The target was a bacterial PD(D/E)XK endonuclease domain-containing protein.

Target sequence: MPGRIKSGEGTLIGNAGEFYVAAELLKRGIIAALTPRNAPAFDILATNGGKTVRVRVKTKSAEYTDWQWMTKKDGSIFRDLSNNGDFTVLVNLTPETKDLAFYVLPTALLHQWLADDFDAWVKAPPKRDKPHDLKNKKRHLSYPKFTTQLAPYLNNWEILWK

Starting minibinder: SKRREALERLLERFEEASREFREEYDRVFEEPQRSLAETAKNDTEESRAEFARLVRRLIEIAEAAANDAFGVVQILHQARREERQ

Here is the predicted structure of the unmutated complex.
Amino acid sequence: MPGRIKSGEGTLIGNAGEFYVAAELLKRGIIAALTPRNAPAFDILATNGGKTVRVRVKTKSAEYTDWQWMTKKDGSIFRDLSNNGDFTVLVNLTPETKDLAFYVLPTALLHQWLADDFDAWVKAPPKRDKPHDLKNKKRHLSYPKFTTQLAPYLNNWEILWK
Amino acid sequence: SKRREALERLLERFEEASREFREEYDRVFEEPQRSLAETAKNDTEESRAEFARLVRRLIEIAEAAANDAFGVVQILHQARREERQ
């Protein structure tokens, strides 16, 4: 439904992130097209004229510590994931500042981090009197936990072409 | 309330800017994927300047849309802090 905007806070945060990423790509001379609402599993098609890549955007506000995904019915996190030309930009939107952090990483690497993190959680002792729900569909990347691993990807837009 | 009115105004501006970005993008890039390629082939100072102007306009519209959506997030975040007091 082109031109229609859902008014929920999570949708608005996501929309803000997509527009900030589109603007950032354009400023860097990268042609960036927002995909239509009924389009494939990625948010932006980006090209430098010689190579074209798929870009997914996941945004969180400072109110939340984690970026979150839900697994699909078949257990996958990212539909149609390609190990060639598929990237995710993680956006940390901080209300107290107007500076955004952009972490640009291959979606396959992000998938591995999420899978490893969930597996480690499954193997750890349960917290707060609740056993781990092994069928939990949520996957999260904790910003405080992953700060060191994320650091090489901060504003690393050149990775899109490597 | 005054907060509700401010949120409604920001949402309206965001919707307008978002629609404007998609329409302007179609004019520059999607409607003429062929036209964008033709613009690049016409390698004149005038065609390069026009393309650069159009790209700068798209950047301005995208930032306006993002800032308005961000303004909504800021107001909601402030409201939550005030309710906790």

All structures and binding effects described here came from computation rather than measurement.

## Ala65 and Arg80

With methionine in place of Ala65 and alanine in place of Arg80, predicted binding fell sharply. Ala65 had rested against the target's Phe19, while Arg80 had formed salt bridges with its Glu9 and Glu63. The variant could not be placed reliably, so crowding and lost charge pairing both remained possible causes.

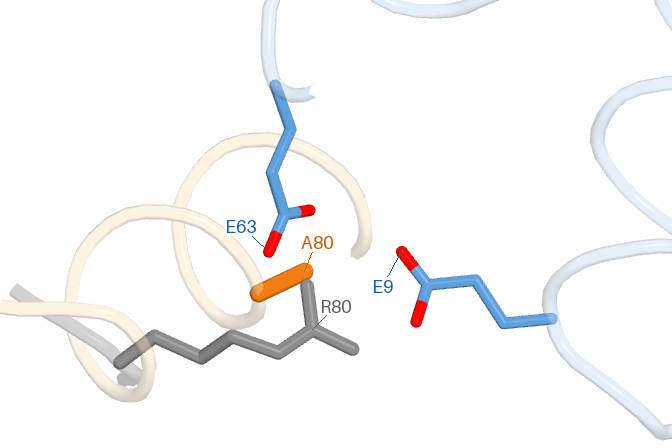
Alanine (orange) in place of Arg80 (gray), overlaid on the earlier pose beside target Glu9 and Glu63 (blue). Each close-up shows one of several predicted models, with close polar atoms joined by dashes; the text counts only contacts that most of the models share.

## Tyr25 and Leu76

The variant with leucine in place of Tyr25 and tyrosine in place of Leu76 showed much poorer predicted binding. Tyr25 had covered target Ala32 and Ala33, and Leu76 had touched target Glu9. No dependable pose emerged, and either substitution could have been responsible.

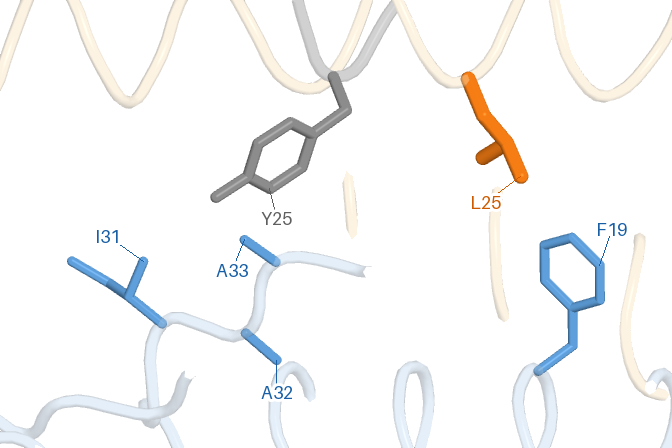
Leucine in place of Tyr25, overlaid on the earlier pose near target Ala32 and Ala33.

## Ala65 and Gln74

Lysine in place of Ala65, with tryptophan in place of Gln74, seemed to hurt modelled binding badly. Gln74 had touched target Pro95 and hydrogen-bonded to its backbone. Tryptophan may have disrupted that fit, or lysine may have forced a charge against target Phe19, but the new arrangement was too uncertain to tell.

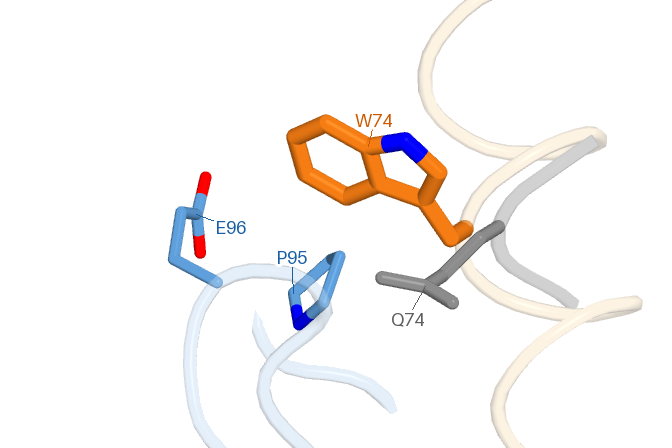
Tryptophan in place of Gln74, near target Pro95 and Glu96.

## Phe14 and Leu36

Had glutamate in place of Phe14 and serine in place of Leu36 been adopted, the predicted hold on the target would have been far weaker. Phe14 had lain across target Leu12, Asn15 and Phe19, whereas Leu36 had no consistent partner. Charge on a largely hydrophobic patch was the likelier culprit, though no trustworthy pose confirmed it.

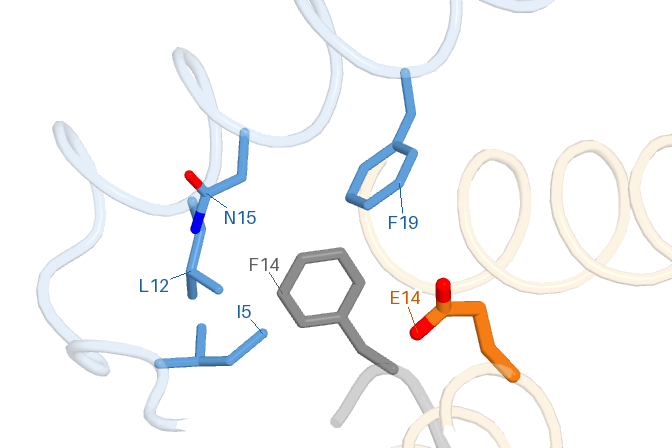
Glutamate in place of Phe14, overlaid on the earlier pose beside target Leu12, Asn15 and Phe19.

## Ala66

Glutamate in place of Ala66 sent computed binding steeply downward. Alanine's methyl group had nestled against target Phe19 and Tyr20. The variant found no convincing placement, suggesting that a longer, charged side chain fitted poorly against those rings.

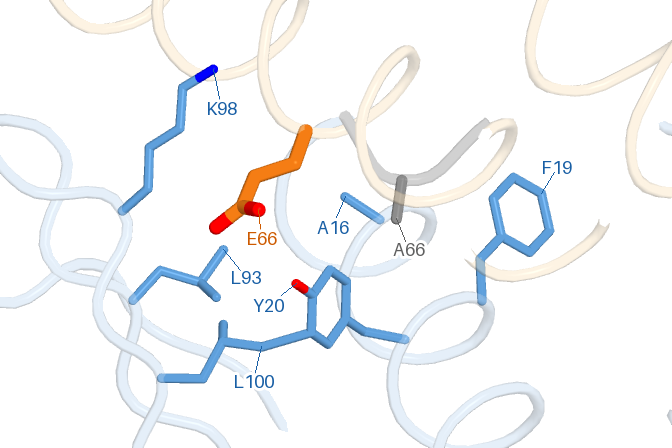
Glutamate in place of Ala66, near target Ala16, Phe19 and Tyr20.

## Ile59 and Gln74

The variant carrying glutamine in place of Ile59 and tryptophan in place of Gln74 was predicted to bind much more poorly. Ile59 had leaned on target Leu26 and Lys27, packing that a polar amide might weaken. However, the new contacts were unclear, and Trp74 had already appeared in another large loss. The starting sequence remained the working design.

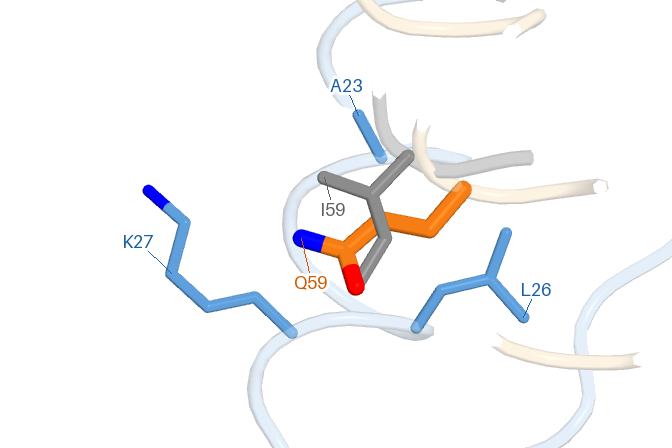
Glutamine in place of Ile59, near target Ala23, Leu26 and Lys27.

## Phe70

Asparagine in place of Phe70 appeared to help predicted binding greatly. From the binder's second helix, phenylalanine had touched target Tyr20, Leu93, Pro95 and Lys98. Asparagine kept the Leu93 contact and hydrogen-bonded to the backbone of target Thr94.

Nearby, binder Ala66 reached target Ala16 and binder His77 bonded to target Glu9, although binder Gln74 lost its hydrogen bond. Removing the bulky ring may have let the helix settle better. This variant became the working design.

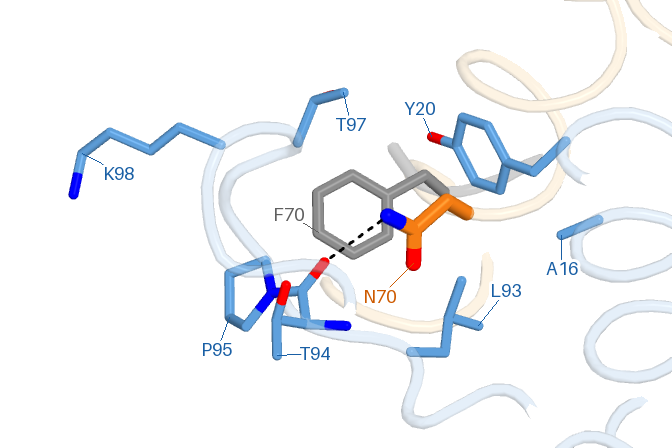
Asparagine in place of Phe70, near target Tyr20, Leu93, Thr94 and Pro95.

## Phe14 and Ala62

With histidine in place of Phe14 and tyrosine in place of Ala62, the target was expected to be held far more weakly. His14 only grazed target Leu12. Where alanine had met target Ala23, tyrosine also reached Phe19, Ala22, Leu26 and Leu34.

The binder shifted, and its Ser18 and Phe21 lost packing contacts. The large ring may have acted as a wedge, though its effect was not separated from histidine's.

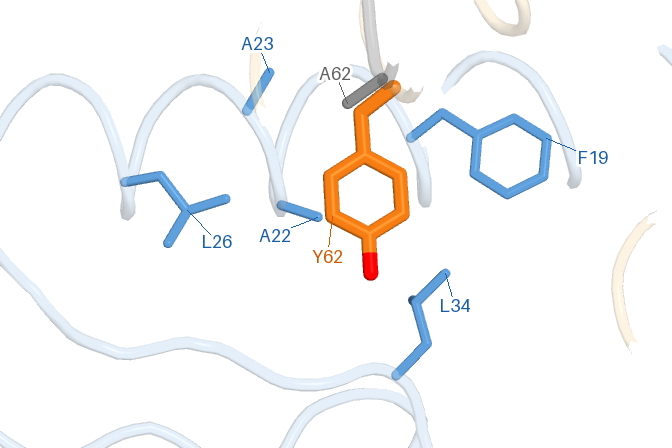
Tyrosine in place of Ala62, among target Phe19, Ala22, Ala23, Leu26 and Leu34.

## Leu11 and Phe14

Valine in place of Leu11 and serine in place of Phe14 moved predicted binding upward. Both first-helix positions still touched target Leu12, with valine adding Gly8 and serine giving up Asn15 and Phe19. Binder Ser18 gained a hydrogen bond to target Asn15. Smaller side chains perhaps seated the helix better, but neither could be credited alone. Both joined the working design.

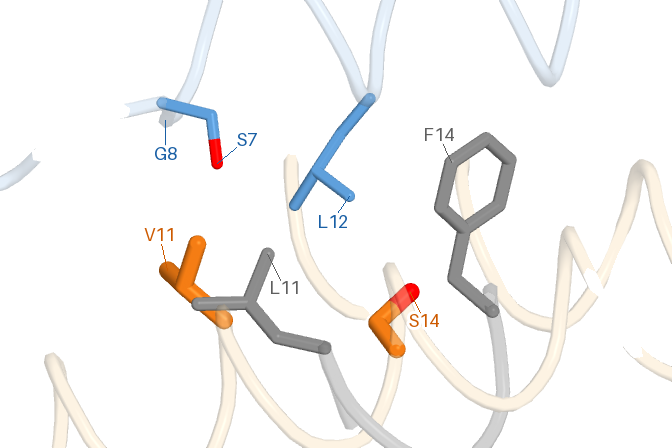
Valine and serine in place of Leu11 and Phe14, near target Gly8 and Leu12, with the old binder overlaid on the new pose.

## Pro32

The variant with leucine in place of Pro32 showed better computed binding. Proline had made no lasting contact, whereas leucine reached target Ile31. That hydrophobic pairing was a plausible cause, as was removing a proline, which interrupts a helix's backbone hydrogen bonds. Leu32 was carried forward.

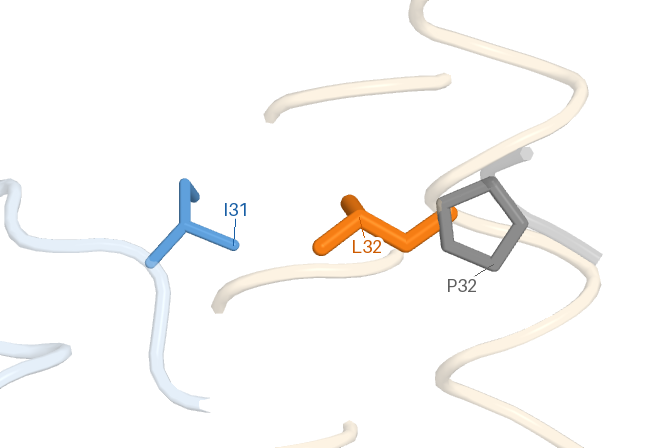
Leucine in place of Pro32, beside target Ile31.

## Glu5 and Phe29

Phenylalanine in place of Glu5, with arginine in place of Phe29, looked roughly neutral for predicted binding. Position 5 never engaged the target consistently. Phe29 had spanned target Ile31, Ala32 and Ala33, of which arginine kept only Ala33. Binder Gln33 gained contact with Ile31 as binder Phe51 lost it, so rearranged packing may have compensated. Neither substitution was kept.

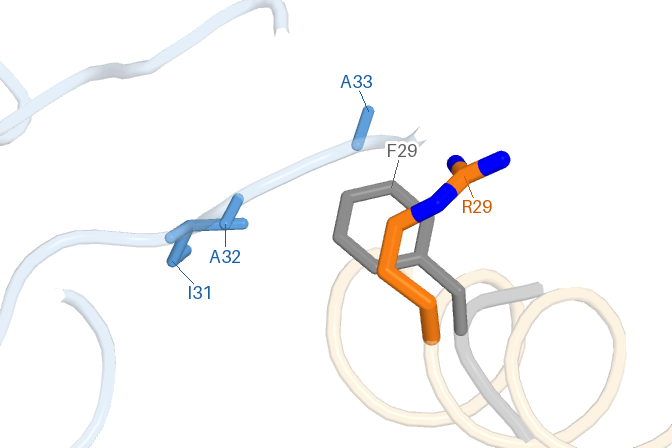
Arginine in place of Phe29, near target Ile31, Ala32 and Ala33.

## Ser18

Had leucine been adopted in place of Ser18, the modelled hold would have been about equally tight. Serine had hydrogen-bonded to target Asn15, while leucine lay against both Asn15 and Phe19. Extra packing apparently balanced the lost bond, and the working design kept serine.

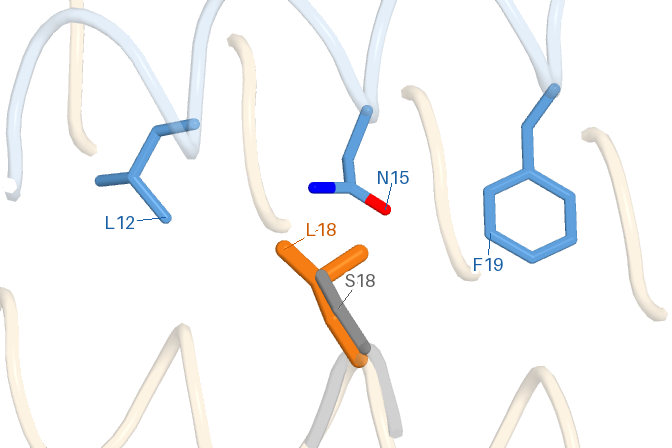
Leucine in place of Ser18, near target Leu12, Asn15 and Phe19.

## His77

Glutamine in place of His77 left predicted binding essentially level. Histidine had bonded to target Ser61 and touched the target's Glu63 and Tyr64. Glutamine lost Tyr64, preserved the other two partners and added a hydrogen bond to target Glu9, seemingly an even trade. Histidine stayed.

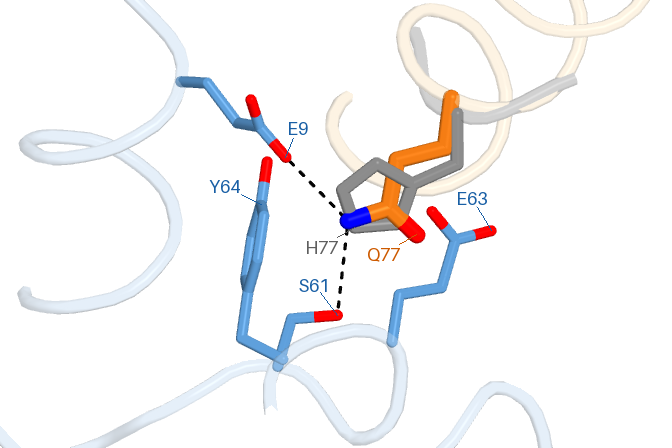
Glutamine in place of His77, near target Glu9, Ser61, Glu63 and Tyr64.

## Tyr25 and Gln74

The variant combining leucine in place of Tyr25 with tryptophan in place of Gln74 showed far poorer predicted binding. In the working design, Tyr25 touched target Leu26 and Leu34 and bonded to the backbone of target Ala32, which leucine's side chain could not do. Gln74 rested on target Pro95.

The variant had no reliable pose and was set aside. Each substitution accompanied a large loss whenever it appeared, but neither was tested alone.

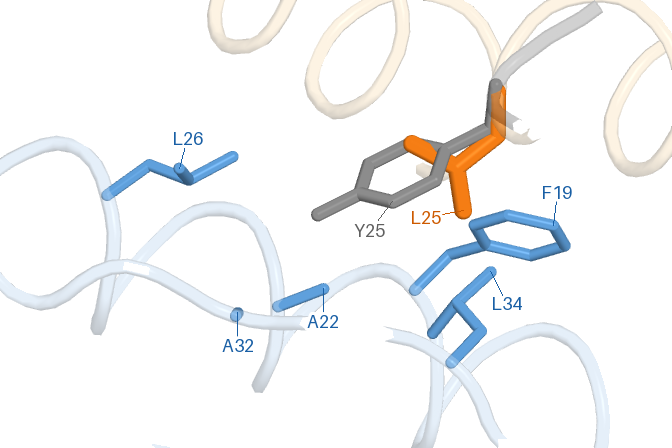
Leucine in place of Tyr25, overlaid on the earlier pose near target Leu26, Ala32 and Leu34.

## Asn70

Isoleucine in place of Asn70 seemed to make little difference to computed binding. Asparagine had hydrogen-bonded to target Tyr20 and the Thr94 backbone. Isoleucine instead pressed against target Ala16, Tyr20, Leu93, Pro95 and Lys98, and binder Gln74 regained its bond to the Pro95 backbone.

Since a nonpolar residue did about as well, the earlier gain here probably owed more to removing phenylalanine's bulk than to adding polarity. Asparagine was retained.

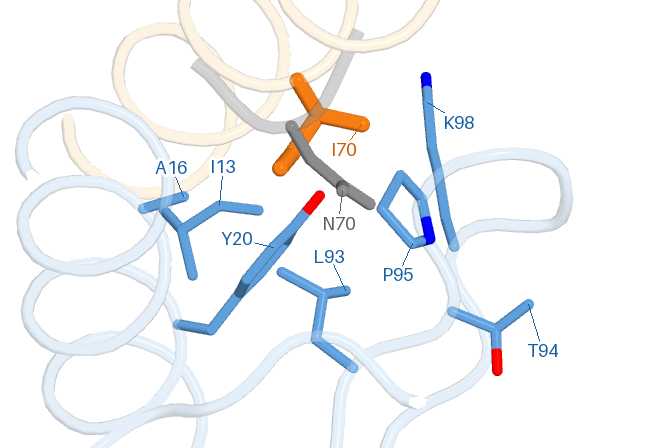
Isoleucine in place of Asn70, near target Ala16, Tyr20, Leu93 and Pro95.

## What the predictions favored

The best design overall carried valine in place of Leu11, serine in place of Phe14, leucine in place of Pro32 and asparagine in place of Phe70. It had a confidently modelled interface and was predicted to bind far better than the start.

Final sequence: SKRREALERLVERSEEASREFREEYDRVFEELQRSLAETAKNDTEESRAEFARLVRRLIEIAEAAANDANGVVQILHQARREERQ

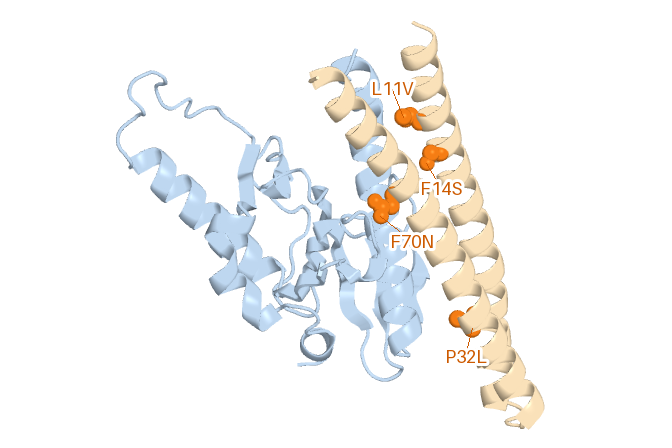
The final complex, with the target pale blue, the binder pale orange and the substituted side chains as orange spheres.

On the binder's second helix, the predictions favored alanines at 62, 65 and 66 against the target helix bearing Phe19, Tyr20 and Ala23, with the most direct evidence at 66. Position 70 suited a medium-sized side chain, either asparagine or isoleucine. Around these, the best design kept hydrophobic Ile59, Gln74 against target Pro95, and salt bridges from binder Glu63 and Arg80 to target Lys27 and Glu9, respectively. Position 77 accepted histidine or glutamine, both bonding to target Ser61.

On the first helix, they favored the compact pair Val11 and Ser14 over target Leu12, Tyr25 bonding to the target backbone, and hydrophobic Leu32 beside target Ile31. Positions 18 and 29 looked more forgiving.

The clearest things to avoid were glutamate at 66, phenylalanine at 70 and proline at 32. Paired substitutions also cast suspicion on large residues at 62 and 65, glutamate at 14, leucine at 25 and tryptophan at 74.